User: The target is a DUF465 domain-containing protein from Rhodobacterales.

Target sequence: MWRTLPMAEMMHEIADDFPEFADKLTTMREADTGFAEKLAEYDLLNKKVIEAETREKPTHHFREEALKKKRALLKDEIYTVLSA

Starting binder: SRRVRFELTEEDRRIVLRLARRYFEREGPRAPAADRRLVARIERSPDRGLEADQTVLFAFIDIIADGYEELPEEEGERFAEKINAFFAALRAAR

A model of the two together, with the target as the first chain:
Amino acid sequence: MWRTLPMAEMMHEIADDFPEFADKLTTMREADTGFAEKLAEYDLLNKKVIEAETREKPTHHFREEALKKKRALLKDEIYTVLSA
Amino acid sequence: SRRVRFELTEEDRRIVLRLARRYFEREGPRAPAADRRLVARIERSPDRGLEADQTVLFAFIDIIADGYEELPEEEGERFAEKINAFFAALRAAR
Repeated sequence: MWRTLPMAEMMHEIADDFPEFADKLTTMREADTGFAEKLAEYDLLNKKVIEAETREKPTHHFREEALKKKRALLKDEIYTVLSA
Repeated sequence: SRRVRFELTEEDRRIVLRLARRYFEREGPRAPAADRRLVARIERSPDRGLEADQTVLFAFIDIIADGYEELPEEEGERFAEKINAFFAALRAAR
């Protein structure tokens, strides 16, 4: 029932990060298996970042920041593919 | 796509290898193959520098993040600074 609303906050749809490419994202996700896998990896990292942001322990700050760096580099890769 | 040079002192090499051993004990087959390849490179290379790309940074993050709580504050801060510099260099290289 409510697995979708936290999803809106947790997942932050990938199209929101690339608004000018929303149609191409949909098309390429369906047509290109490698690209679809890269998007799934991004979604998983984003979920991990959100989980880290909700924790209170000091060592989670390091892990949170490290996961955010991974997400940023993967986002750069996705943008490069979409802009090609 | 671009490679950057990333350095570890002998002391930091030993710390990374210790953390990696515990990381692989905890993760077993779930650890990405790239993480094991990084450790093998560190073990067989006595020099302090590694030519490194995004895959190497991800592996380094995995190992350090797993054991970060076990590190004295000074060591953790040193590794955090190395990761930040590595990340910035990779982004500058595109």

Every structure and outcome here reflects a model's prediction of the interface rather than a measurement. What does the binder substitution A65->V do?

Model: It is predicted to be harmless but no improvement, so it is not kept. In helix 3, alanine touches target F62 and makes a backbone hydrogen bond to target R63. Valine rests against both but loses that bond, apparently an even trade.

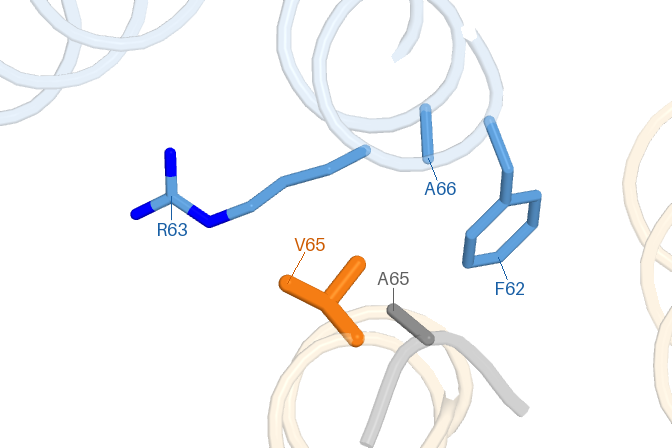
A65->V beside target F62, R63 and A66, with the old side chain gray, the new one orange and target residues blue. Each close-up shows one of several predicted models, with close polar atoms joined by dashes; some don't hold up in repeat predictions, and the text doesn't count them.

User: What about I61->V with E75->D?

Model: The pair is expected to help and becomes the best design so far. Like isoleucine, valine in helix 3 meets target A66 and K70, while position 75 in helix 4 stays off the interface. Elsewhere, some packing is lost, but binder E27 gains a salt bridge to target K48, and binder P32 and F58 reach target E41 and L74, respectively. Neither substitution can be credited alone.

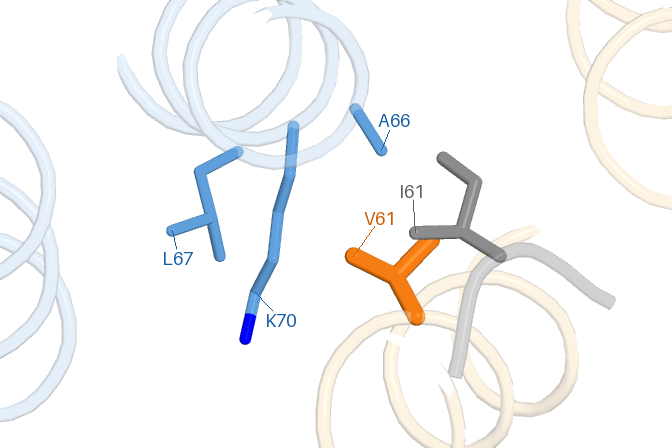
I61->V beside target A66, L67 and K70.

User: And adding R30->A and G76->A?

Model: This step is predicted to impair binding and is dropped. Binder R30, in a loop, only grazes target L44, and its replacement has no lasting contact. Position 76 in helix 4 has none either way. The harm may be indirect, since binder E27, P32 and V61 let go of target K48, E41 and A66, respectively.

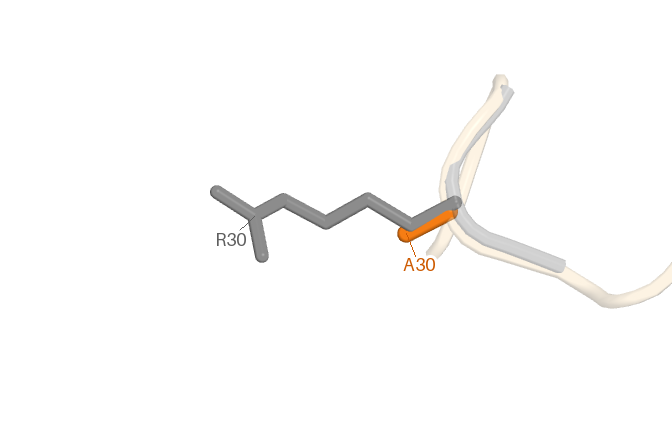
R30->A, with the old binder laid onto the new pose and no target residue near enough to draw.

User: How does D66->P fare?

Model: It is expected to hurt badly, so aspartate stays. Binder D66 has no steady partner on the target, yet the variant cannot be placed reliably. Proline lacks the backbone NH that helices use for hydrogen bonding, so it probably distorts helix 3, which carries much of the interface.

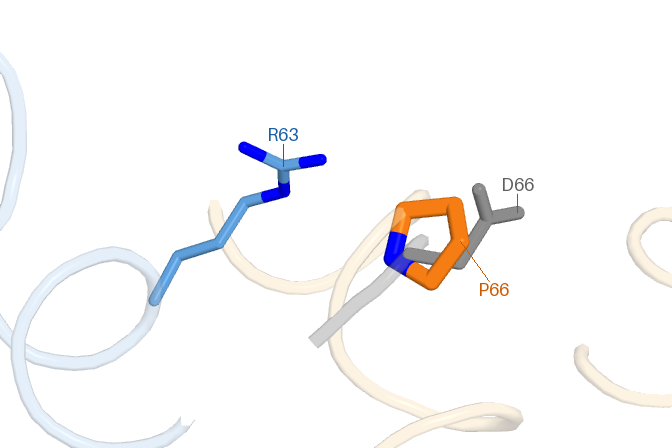
D66->P near target R63, with the variant laid onto the earlier design's pose.

User: What does R30->A do alone?

Model: Predicted binding is about unchanged, and arginine is retained. Either side chain merely brushes target L44. This suggests that the earlier setback comes from G76->A or from the combination.

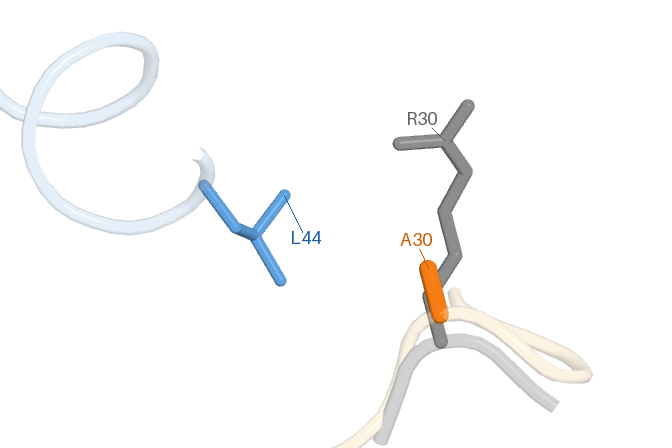
R30->A beside target L44.

User: What about A93->S?

Model: It is predicted to boost binding and joins the best design so far. Neither alanine nor serine at this spot near the end of helix 4 holds on to the target, so the contacts do not explain the gain.

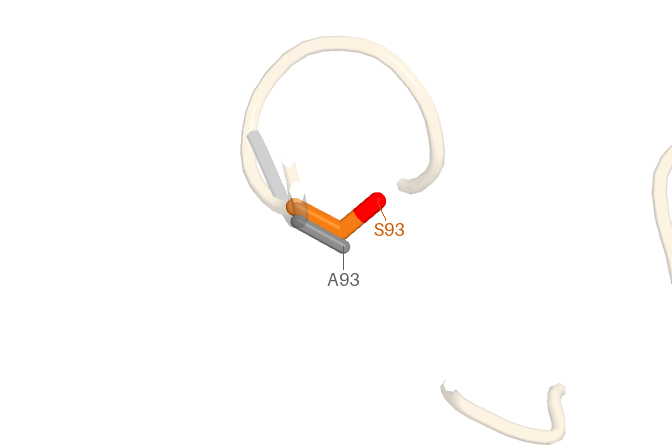
A93->S, with no target residue near enough to draw.

User: And L57->W?

Model: The variant is expected to be a weaker binder and is set aside. Leucine in helix 3 has no steady target contact, whereas tryptophan lies against target K69, K70 and L73. However, binder F87 loses its packing with target A66 and K70, as does binder E69 with target H60. The large ring may gain its contacts at the expense of others.

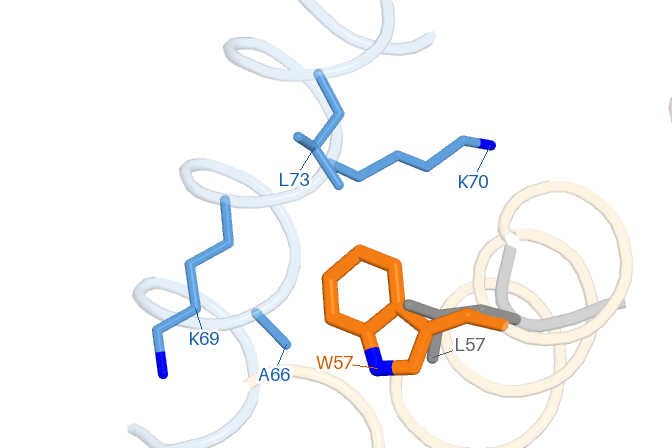
L57->W beside target A66, K69, K70 and L73.

User: What if V16->L, L57->W and G76->A come together?

Model: Together they are predicted to improve binding, and all three carry forward. Tryptophan again reaches target K69, K70 and L73, while binder positions 16 in helix 1 and 76 in helix 4 remain off the interface. Binder F87 gives up the same contacts, but E69 now keeps its hold on target H60. Binder F58 also gains target E77, and binder V61 gains target L67. The companion substitutions may adjust the helices to accommodate the ring, though their roles are not isolated.

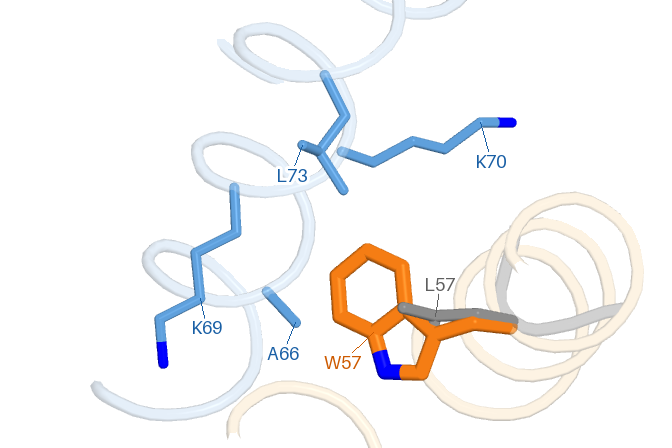
L57->W in the triple variant, beside target A66, K69, K70 and L73.

User: How about Q54->H, I64->M and A80->K?

Model: This step is predicted to diminish binding sharply and is discarded. In helix 3, histidine keeps glutamine's hydrogen bond to target E77 but leaves target L73, and methionine leans on target F62, which isoleucine only skims. Lysine in helix 4 also meets F62, as alanine does. The binder shifts, losing contacts with target K48, E41 and L74. Crowding around F62 is one possible cause.

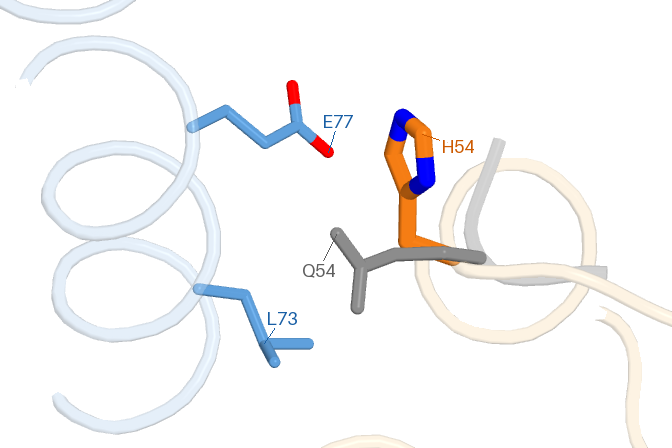
Q54->H beside target L73 and E77.

User: What do I83->M and F87->T do?

Model: They are predicted to be very harmful, so neither is kept. Both sit in helix 4. Methionine preserves the contact with target F62, but threonine loses phenylalanine's packing against target K69 and L73. A short polar side chain probably cannot cover that leucine and the lysine's hydrocarbon stem, although methionine may share the blame.

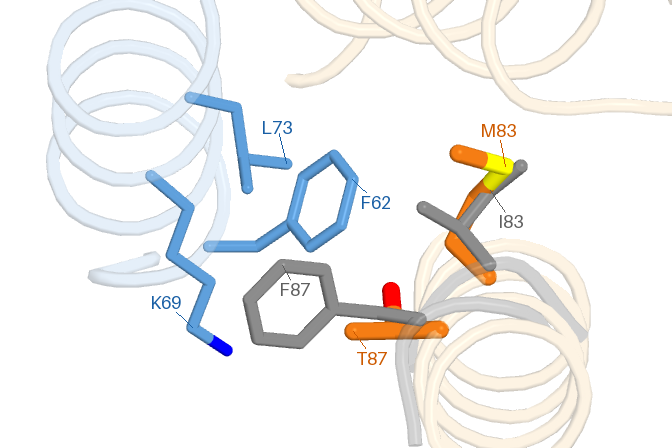
I83->M and F87->T beside target F62, K69 and L73.

User: And E69->K?

Model: A much weaker binder is expected, and glutamate stays. From helix 3, E69 forms a salt bridge with target R55 and hydrogen bonds to target T59 and the H60 backbone, while packing against T59 and H60. Lysine loses all of this, probably because it cannot accept those hydrogen bonds and brings a positive charge toward the arginine.

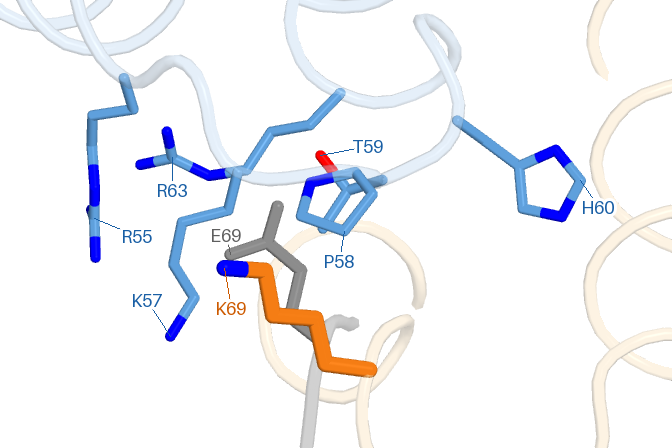
E69->K beside target R55, K57, P58, T59, H60 and R63.

User: What happens with F58->M and I83->A?

Model: They are expected to hurt greatly and are not adopted. In helix 3, binder F58 spans target K70, L73, L74 and E77, while methionine reaches only K70 and L73. Alanine at 83 still touches target F62, but binder V61 loses target L67 and K70. Both substitutions reduce hydrophobic bulk, which plausibly loosens the fit.

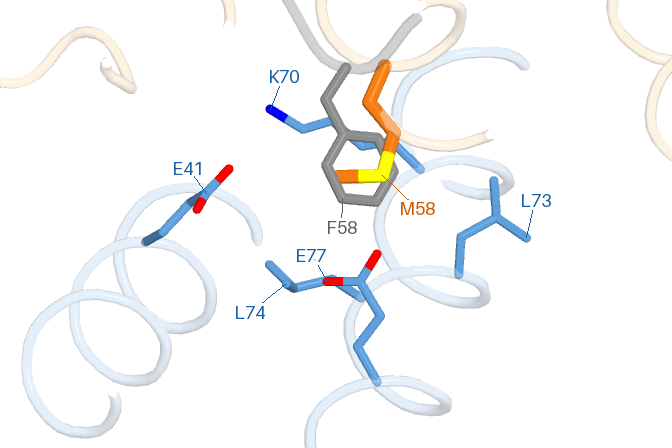
F58->M beside target E41, K70, L73, L74 and E77.

User: What about P32->Y, F58->E and A65->Q?

Model: The set is predicted to impair binding severely, leaving the best design so far unchanged. Beforehand, binder loop residue P32 touches target E41, binder F58 covers the patch around target L73 and L74, and binder A65 meets target R63 and L67. Afterward, no dependable arrangement emerges. Glutamate seems ill suited to a site between leucines and acidic residues, but any of the three could contribute.

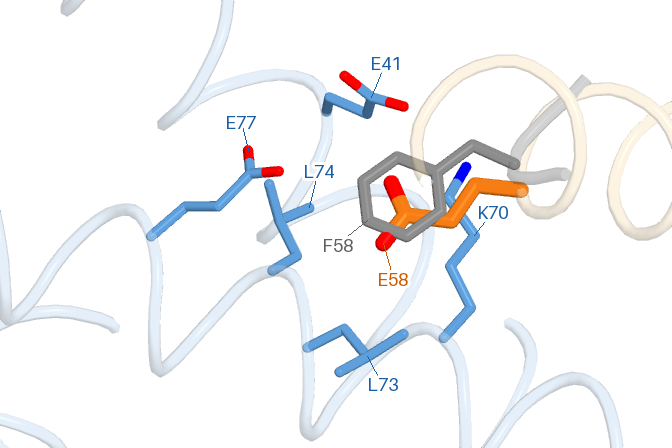
F58->E near target E41, K70, L73, L74 and E77, with the variant laid onto the earlier design's pose.

User: How do A40->R and F58->Y fare?

Model: They are predicted to diminish binding and are left out. Position 40 in helix 2 has no lasting target contact either way. Tyrosine keeps phenylalanine's packing with target K70, L73 and E77 and adds a hydrogen bond to E77, but loses L74. The polar bond may not repay the lost hydrophobic contact, though an indirect effect of arginine is possible.

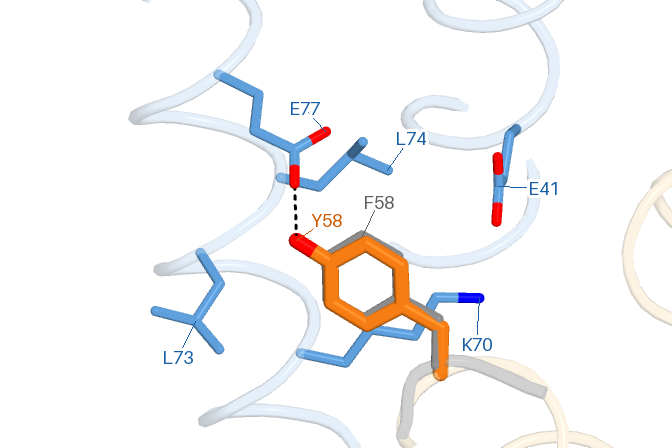
F58->Y beside target E41, K70, L73, L74 and E77.

User: And V61->A, A65->I and I83->M?

Model: This variant is expected to be a far weaker binder and is dropped. Alanine at 61 loses valine's contacts with target A66, L67 and K70. Isoleucine at 65 presses on target R63, A66 and L67 without the backbone hydrogen bond to R63, and methionine at 83 still meets target F62. The binder shifts and loses its links to target K48 and E41, perhaps because moving bulk along helix 3 changes how it sits.

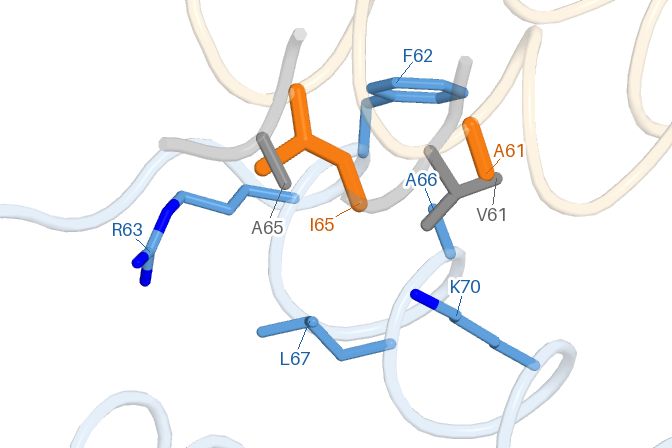
A65->I and V61->A beside target F62, R63, A66, L67 and K70.

User: What about Q54->M with F87->W?

Model: The pair is predicted to be highly harmful and is rejected. Binder Q54 touches target L73 and hydrogen bonds to target E77, while binder F87 covers target K69 and L73. The variant has no trustworthy placement to compare. Methionine cannot donate that hydrogen bond, and tryptophan may be too large, but their effects cannot be separated.

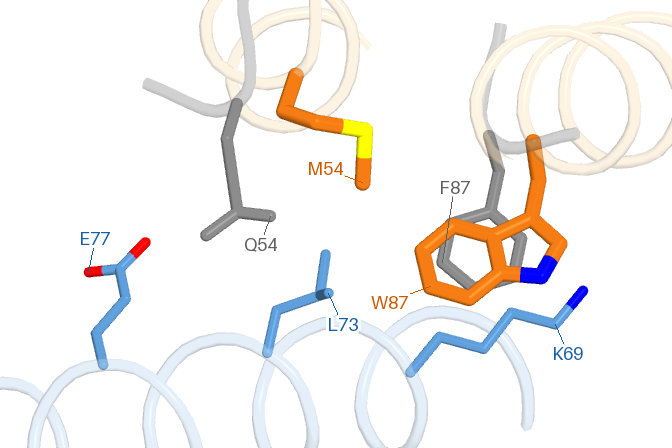
F87->W and Q54->M beside target K69, L73 and E77.

User: What does A80->L do?

Model: It is expected to hurt considerably, so alanine stays. Both side chains reach target F62 from helix 4. With leucine, binder I64 also meets F62 and binder R91 pairs with target D76, but binder E27, P32 and F58 lose target K48, E41 and L74, respectively. The same losses accompany the step containing A80->K, suggesting that bulk here pries apart other regions of the interface.

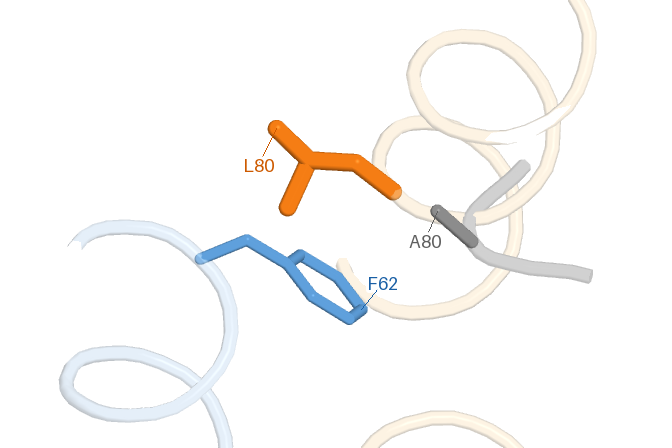
A80->L beside target F62.

User: Which design is best overall, and what does this target want from a binder?

Model: The best design carries V16->L, L57->W, I61->V, E75->D, G76->A and A93->S. It is expected to be a much stronger binder than the start, and its interface is predicted with confidence.

Final binder: SRRVRFELTEEDRRILLRLARRYFEREGPRAPAADRRLVARIERSPDRGLEADQTVWFAFVDIIADGYEELPEEDAERFAEKINAFFAALRASR

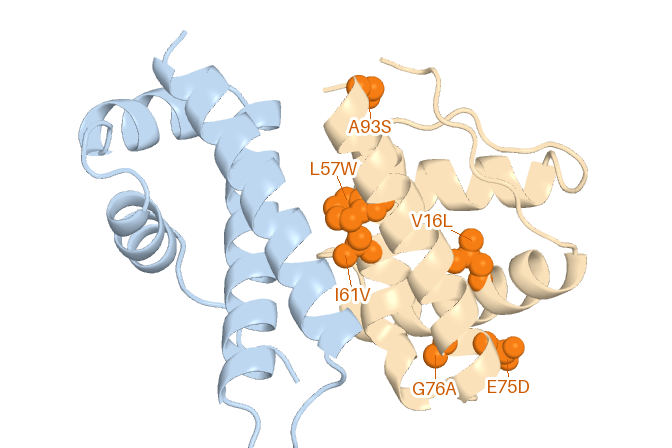
The whole final complex, with the target pale blue, the binder pale orange and side chains that differ from the start as orange spheres.

The predictions favor hydrophobic coverage of the target helix from F62 to E77 by binder helices 3 and 4. Phenylalanines at binder positions 58 and 87 cover the area around target L73, joined by W57, which is favored only in combination with L16 and A76. Binder V61 fits against target A66, L67 and K70, with a small residue nearby at 65. Binder Y68, A80, I83 and N84 surround target F62.

Polar contacts frame this core. The best supported is binder E69, which grips the target loop at R55, T59 and H60. Binder Q54 hydrogen bonds to target E77, while binder E27 and D62, neither varied here, form salt bridges with target K48 and K70.

The predictions disfavor proline at binder position 66, lysine at 69 and added bulk at 80. Replacing F58 or F87, or shrinking V61, also fares poorly, though always alongside other substitutions. A new local contact can cost others elsewhere, and positions off the interface can matter, so each substitution is best judged within the whole design.